The target was a bacterial ABM domain-containing protein.

Target sequence: MSKGNVVLVVNCRIKPGKVEELMAALNANAEAARTTEPGCLQFDVLVDPEDPTRIMYYEVYRDQAAIEAHAQTAHHKTWYTVGPPMLDVRERSDFIRVAP

Starting nanobody sequence: QVQLVESGGGVVQPGRSLRLSCAASGFTGPPYFMGWYRQAPGKQRELVASIYVSIGLINYADSVKGRFTISRDNSKNTMYLQMNSLKPEDTAVYYCATDIRSGSRYYDYWGQGTQVTVSS

Folding the sequences together gives this model.
């Protein structure tokens, strides 16, 4: 098992009519993670410029322990309360960052 | 391939208990998150109870704390919701949700739902 930061790539399709509400909840979680979690190194929220329901978020954590710490935060609990019900699709892929 | 099947819903009088089950099949590793959501008529679906499997973190909505208990049987890949002291406001369709692992990917899945009706 190589060392390196752990990257989560999460692809989503937002339910019609839920884009604004979903994005507000997701951006709140991302901001809290970036500003309060020393183990969260990056948390980007991306949107398809031609389809506002197609998004991706890109998370970088120091290690697996940092991901587990993220799961214990109040902002993550808030996200999991409201977010998943507003999505038609959520797919997470885990990677190890080998560069930059 | 992946299936989530809820059972245990029904019609009961206020103050009674029900136990919901969610049986999961067709996956290759432990989920990261398992939860029960509910949707009352005319309302948004809301999280009722959840388990983060690897760390054993359990959360409840304020409206059900002390009355509902979520649990998991690892040997049967089954999640339960014990619902005690049921109230008319607990009337809803209850859905189980989980992320199912396939290799290094996790996919969110939902069951079809089970109706719980609490009426006098």
């Amino acid at each position: 098992m190589s060392k390196g930061n752990v990257v989560l790539v999460v692809n989503c399709r937002i339910k019609p009519g839920k884009v604004e509400e979903l994005m507000a909840a997701l951006n709140a979680n991302a901001e809290a993670a970036r500003t309060t979690e020393p183990g969260c190194l990056q948390f980007d929220v991306l949107v398809d410029p031609e389809d506002p329901t197609r998004i991706m978020y890109y998370e970088v954590y120091r290690d697996q322990a940092a991901i587990e710490a993220h799961a214990q935060t109040a902002h993550h609990k808030t996200w999991y309360t409201v977010g998943p019900p507003m999505l038609d699709v959520r797919e997470r892929s885990d990677f190890i960052r080998v560069a930059p | 391939q992946v299936q989530l099947v809820e059972s245990g819903g029904g019609v009961v009088q206020p103050g009674r208990s029900l136990r919901l089950s969610c049986a999961a099949s067709g996956f290759t590793g432990p989920p990261y998150f398992m939860g029960w959501y509910r949707q009352a008529p005319g309302k948004q679906r809301e999280l009722v109870a959840s388990i983060y499997v690897s760390i054993g973190l359990i959360n409840y909505a304020d409206s059900v704390k002390g009355r509902f208990t979520i649990s998991r049987d690892n040997s049967k890949n089954t999640m339960y919701l014990q619902m005690n002291s049921l109230k008319p406001e607990d009337t809803a369709v209850y859905y189980c949700a989980t992320d199912i692992r396939s290799g290094s990917r996790y996919y969110d899945y939902w069951g079809q739902g089970t109706q719980v009706t609490v009426s006098s």

The structures, and whether each replacement strengthened, weakened or preserved binding, were computed rather than measured.

The first step changed the binder's Tyr52 to Val in CDR2, along with Ser104 to Lys, Tyr106 to Arg and Asp108 to Pro in CDR3 (numbered sequentially along the chain). The variant ranked far worse than the start, which remained the working design. Tyr52 had rested against target Ala71 and His76, while residues 104, 106 and 108 had paired backbone to backbone with Asp94, Arg92 and Arg90 of a target strand. Proline lacks a backbone NH and cannot keep Asp108's salt bridge to Arg90, so it may have disrupted that pairing. However, the variant could not be placed reliably, and no single replacement could be blamed.

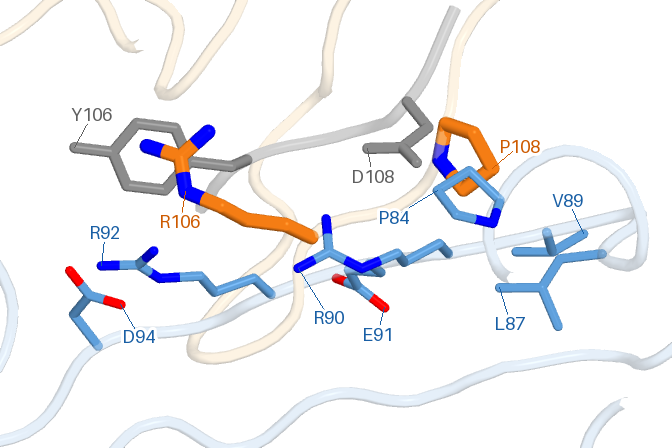
Asp108 to Pro and Tyr106 to Arg, overlaid on the earlier pose near target Arg90, Arg92 and Asp94, with old side chains gray, new ones orange and target residues blue. The close-ups each come from a single predicted structure, whose polar contacts are dashed; some don't hold up in repeat predictions, and the text doesn't count them.

The next step combined Tyr52 to Asn, Ser54 to Thr, Ser104 to Thr and Tyr106 to Leu, and was strongly disfavored by the calculation. The binder's Ser54, in CDR2, had made no lasting contact, but the other positions had engaged a target helix and the strand. Again no dependable binding geometry emerged, leaving the individual effects unresolved.

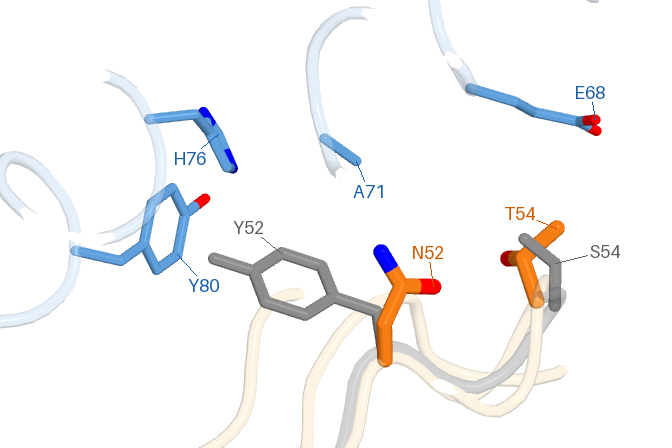
Tyr52 to Asn and Ser54 to Thr, overlaid on the earlier pose near target Glu68, Ala71, His76 and Tyr80.

With Tyr106 to Asp alone, the nanobody was predicted to bind far more weakly. The tyrosine had both lain against target Arg92 and hydrogen-bonded to its backbone. An acid might seem a natural partner for arginine, but it gives up the ring's broad surface and brings negative charge near target Asp94. Either could have hurt, though the modelled complex was too uncertain to tell.

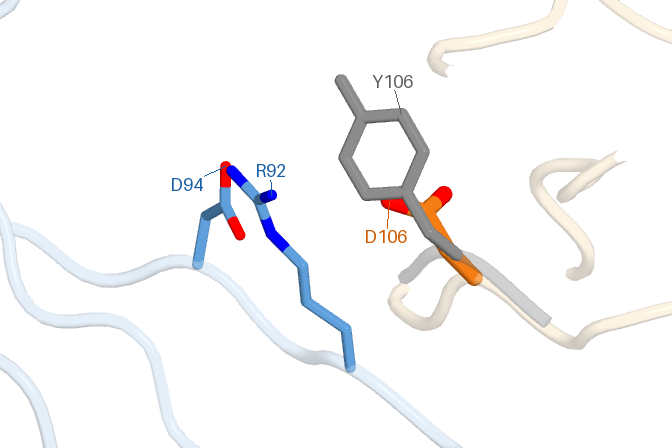
Tyr106 to Asp beside target Arg92 and Asp94.

Tyr52 to Asn on its own also ranked far worse. The tyrosine had covered target Ala71 and His76 and hydrogen-bonded to the histidine, whereas the variant had no trustworthy placement. Asparagine can still form hydrogen bonds, so the lost reach and aromatic surface were the likelier problem.

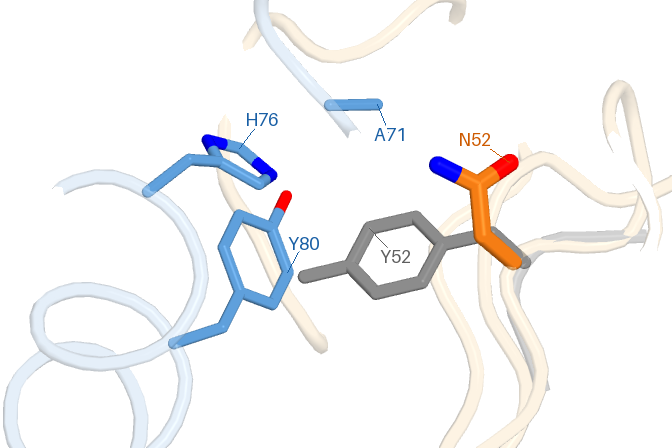
Tyr52 to Asn, overlaid on the earlier pose near target Ala71, His76 and Tyr80.

In CDR1, Tyr32 to Met left predicted binding about unchanged and was not kept. The tyrosine had only grazed target Ile67, Ala71 and Arg92, and the methionine settled against Arg92. In this background, one large uncharged side chain apparently served as well as the other.

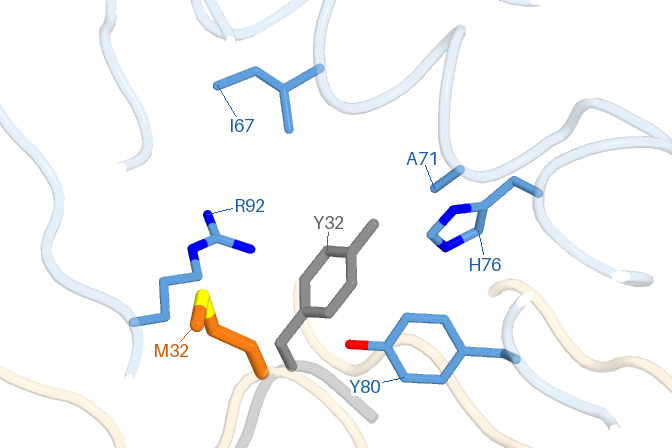
Tyr32 to Met among target Ile67, Ala71, His76, Tyr80 and Arg92.

In CDR2, Leu57 to Asp was predicted to bind far more tightly and became the working design. Leucine had leaned on target Ala71 and Gln72, while aspartate formed a salt bridge with Lys77 on a target helix. Its neighbours adjusted too. Binder Tyr32 gained a hydrogen bond to target His76 as Tyr52 lost its own, and both rings now touched target Tyr80. The benefit plausibly came from the charge pair together with this rearranged aromatic packing.

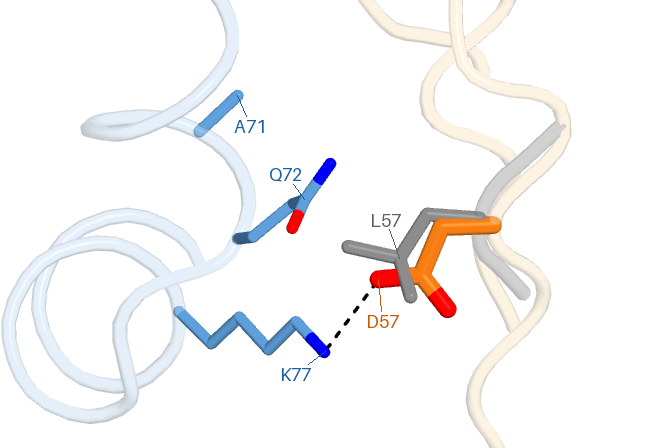
Leu57 to Asp with target Ala71, Gln72 and Lys77.

Tyr32 to Phe, Tyr52 to Trp, Asn59 to Gln and Arg105 to Pro were then tried together, and ranked worse than the Asp57 design. Lacking the hydroxyl, Phe32 lost the bond to target His76 and traded its helix contacts for Arg92. Trp52 no longer reached target Lys77, and Gln59 touched that lysine without the former hydrogen bond. Pro105 contacted target Glu91 in place of Ser93, while the adjacent Ser104 lost its backbone bond to target Asp94. With both the helical patch and the strand disturbed, the cost could not be assigned to one replacement.

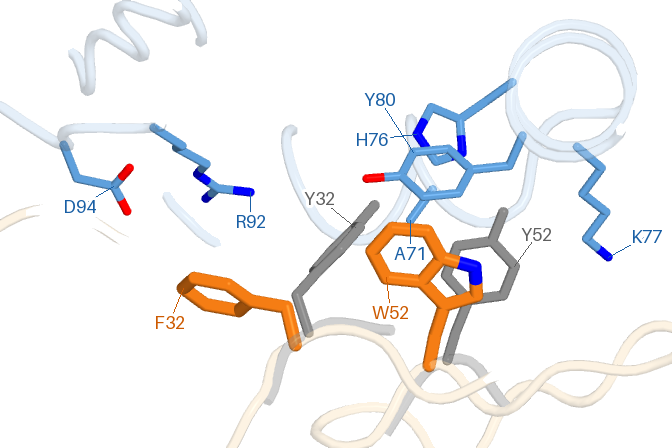
Tyr52 to Trp and Tyr32 to Phe near target Ala71, His76, Lys77, Tyr80 and Arg92.

Tyr52 to Phe was favored by the calculation and joined Asp57 in the working design. The ring stayed against target His76 and Tyr80 but gave up Ala71 and Lys77, so added contact did not explain the gain. One possibility is that the hydroxyl, no longer bonded to His76, had been costly to bury, making a plain hydrophobic ring the better fit.

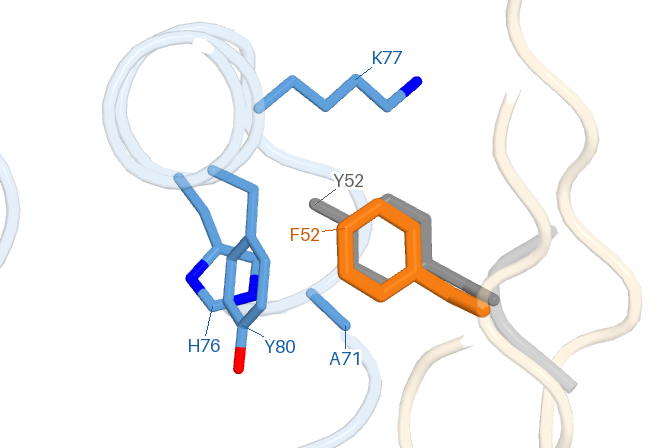
Tyr52 to Phe with target Ala71, His76, Lys77 and Tyr80.

Tyr32 to Val was predicted to bind more weakly. By this stage the binder's tyrosine lay against target Ala71, His76 and Tyr80 and hydrogen-bonded to His76. Valine held no persistent contact, presumably because its short, branched side chain could not span the gap.

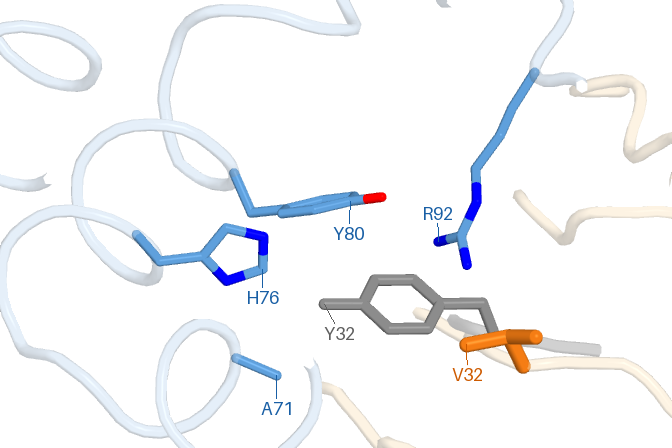
Tyr32 to Val near target Ala71, His76, Tyr80 and Arg92.

Arg105 to Glu in CDR3 ranked about level with the working design, and arginine stayed. Both side chains merely brushed target Arg92 and Ser93. Tolerance of a full charge reversal suggested that this side chain contributed little, even though its neighbours on both sides paired with the strand.

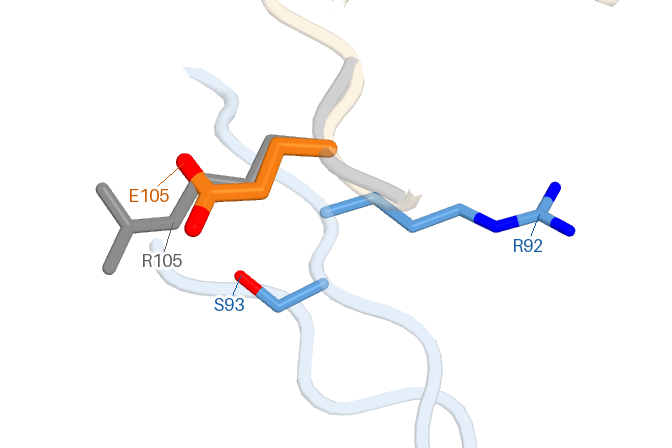
Arg105 to Glu beside target Arg92 and Ser93.

A step combining Tyr32 to Arg, Phe33 to Ile, Ser104 to Gly and Asp108 to Thr was heavily disfavored. Arg32 abandoned the helix contacts and put positive charge close to target Arg90 and Arg92, while Ile33 still touched target Tyr80. In CDR3, Gly104 lost the backbone bond to target Asp94, and Thr108 lost both the backbone bond and the salt bridge to Arg90. Binder Asp99 picked up a bridge to Arg90, but that evidently could not offset the likely repulsion and looser strand pairing.

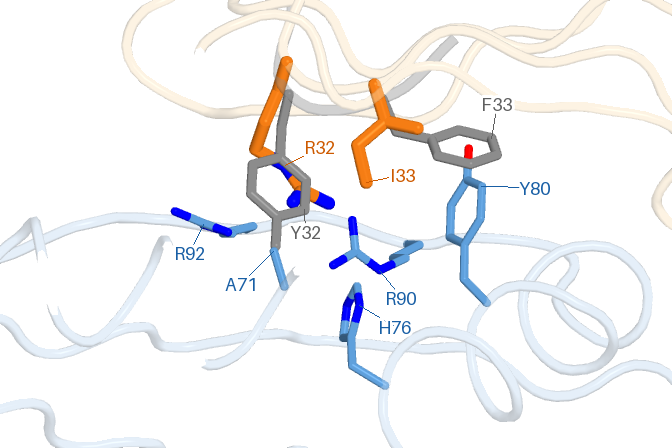
Tyr32 to Arg and Phe33 to Ile near target His76, Tyr80, Arg90 and Arg92.

Tyr32 to Asp ranked far worse. The aspartate did form a salt bridge with target Arg92, but the tyrosine's contacts with Ala71, His76 and Tyr80 were gone. Taken with the methionine and valine results, this suggested that the position suited a large uncharged side chain, and that a charge pair was poor compensation for losing one.

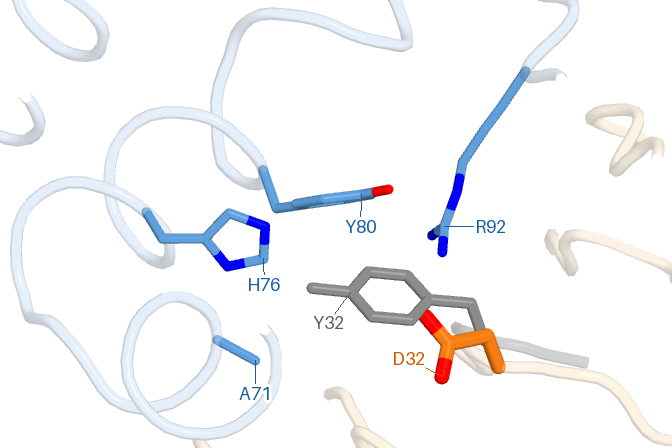
Tyr32 to Asp with target Ala71, His76, Tyr80 and Arg92.

Changing Phe52 to Trp gave weaker predicted binding. The indole kept target His76 and Tyr80 and added Ala71, but binder Tyr32 lost its hold on Ala71 and His76 and turned to target Arg90 and Arg92. The larger ring probably crowded its neighbour, and a new hydrogen bond from framework Gln44 to target Glu21 did not rescue the variant.

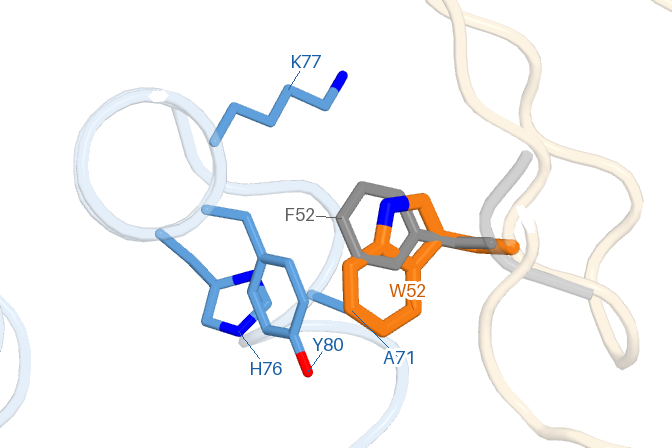
Phe52 to Trp among target Ala71, His76, Lys77 and Tyr80.

Phe33 to Leu in CDR1 was strongly disfavored by the calculation. Both side chains met target Tyr80, so the visible losses lay next door, where binder Tyr32 gave up its packing with Ala71 and Tyr80 and its hydrogen bond to His76. Binder Phe52 gained contact with Ala71. The flat Phe33 ring may have organized this aromatic cluster in a way that leucine could not.

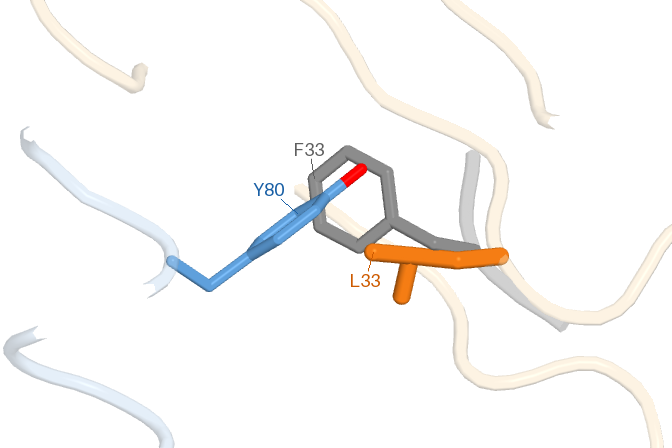
Phe33 to Leu beside target Tyr80.

Pro30 to Thr, Asp57 to Leu, Asp99 to Glu and Tyr107 to Arg came as one step, which was predicted to bind more tightly and became the working design. In CDR3, Asp99 had lacked a steady partner, whereas the longer Glu99 hydrogen-bonded to target Tyr80 and formed a salt bridge with Arg90. Arg107 kept the tyrosine's contact with target Glu91 and added a salt bridge to it. Thr30, like the proline, stayed off the target.

Leu57 surrendered the bridge to target Lys77 and rested on Gln72, and binder Tyr32 lost its Ala71 and His76 contacts. In the framework, Gln44 bonded to target Glu21 and Leu47 to the backbone of Thr81, although Arg45 came near the similarly charged target Lys15. The new CDR3 charge pairs were a plausible source of the gain, but neither was tested alone, and nothing showed that returning to leucine helped.

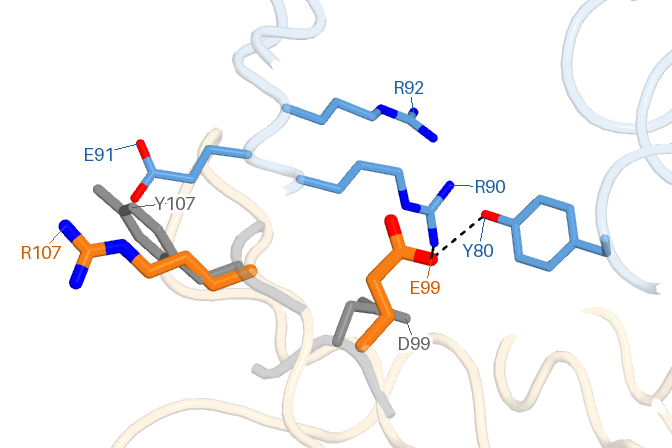
Tyr107 to Arg and Asp99 to Glu with target Tyr80, Arg90, Glu91 and Arg92.

Met34 to Val made no appreciable difference to the ranking and was not carried forward. Neither side chain at this CDR1 position engaged the target. This residue usually points into a nanobody's core, where the smaller hydrophobic group was apparently tolerated.

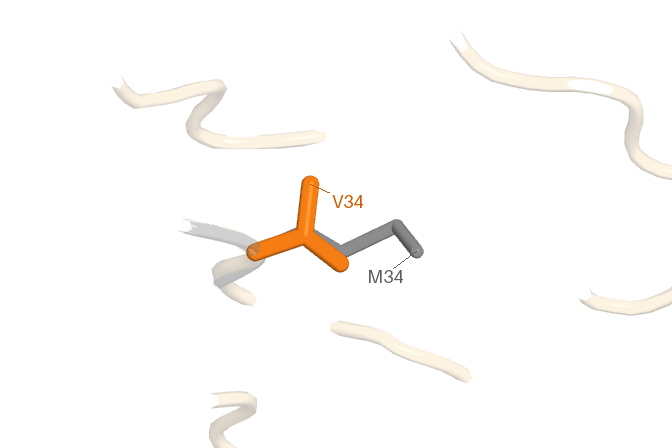
Met34 to Val, with no target residue near enough to be drawn.

With Arg105 to Asn, predicted binding was essentially preserved, and the working design stayed as it was. Asparagine made a hydrogen bond to target Ser93, which arginine had only skimmed. Such a bond may gain little when it simply replaces bonds to water.

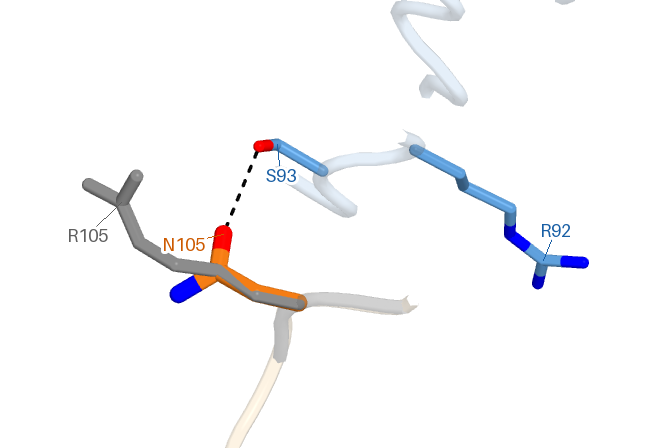
Arg105 to Asn beside target Arg92 and Ser93.

Phe52 to Ser, Ile55 to Glu, Tyr106 to Met and Arg107 to Leu together ranked far worse. Ser52 lost the ring's contacts with target His76 and Tyr80, and Glu55 placed an acid against target Glu68, where isoleucine had rested. Met106 kept the backbone pairing and packing with target Arg92 but lost the hydrogen bond to Asp94. Leu107 touched target Glu91 without a salt bridge. Binder Arg101 gained a bridge to Asp94 while approaching the positive Arg92. Several of these changes could have hurt, and their shares could not be separated.

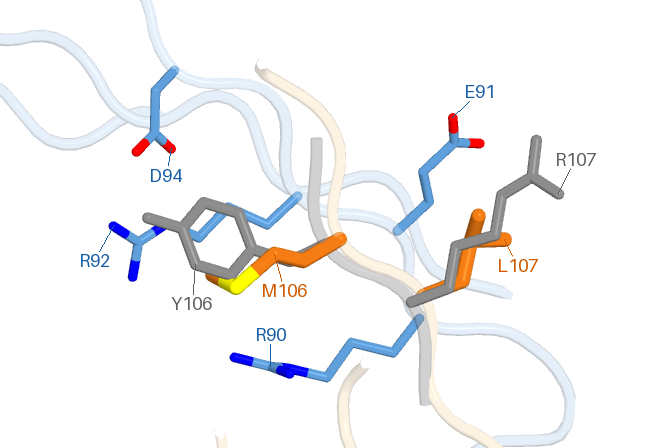
Tyr106 to Met and Arg107 to Leu along target Arg90, Glu91, Arg92 and Asp94.

The best design overall carried Pro30 to Thr, Tyr52 to Phe, Asp99 to Glu and Tyr107 to Arg, with position 57 back at its original leucine. It was predicted to bind far more tightly than the start.

Final sequence: QVQLVESGGGVVQPGRSLRLSCAASGFTGTPYFMGWYRQAPGKQRELVASIFVSIGLINYADSVKGRFTISRDNSKNTMYLQMNSLKPEDTAVYYCATEIRSGSRYRDYWGQGTQVTVSS

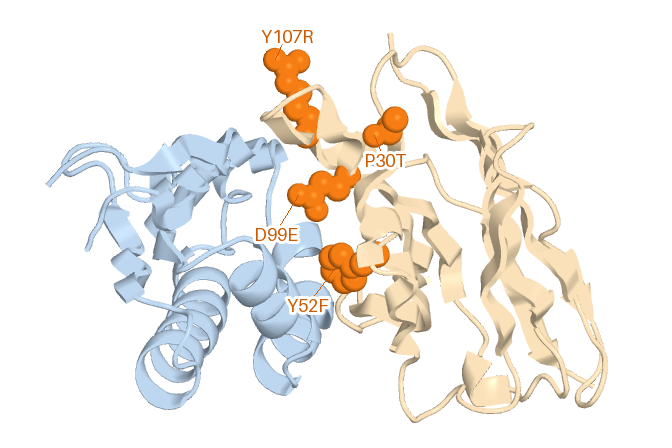
The whole final complex, with the target pale blue, the binder pale orange and side chains that differ from the start as orange spheres.

Against this target, the predictions favored a CDR3 whose backbone at positions 104, 106 and 108 paired with the target strand from Arg90 to Asp94. The preferred design laid Tyr106 on target Arg92 and matched the strand's charges, with acids at 99 and 108 facing Arg90 and arginine at 107 facing Glu91. Positions 105 and 34 tolerated the single replacements tried.

Around target His76 and Tyr80, the calculations favored phenylalanine at binder positions 33 and 52, with a large uncharged residue at 32. Aspartate at 57, facing target Lys77, was strongly favored when introduced alone, although the best design did without it. Framework Tyr37, Arg45, Leu47 and Trp110 covered the target helix from Tyr80 to Pro85, but were never varied.

The predictions argued against shrinking position 52 or enlarging it to tryptophan, putting leucine at 33, and trading the tyrosine at 32 or 106 for aspartate just because a target arginine lay nearby. Proline or glycine in the pairing stretch of CDR3, an acid facing target Glu68 and a positive charge at binder position 32 also looked worth avoiding, though each appeared only alongside other replacements.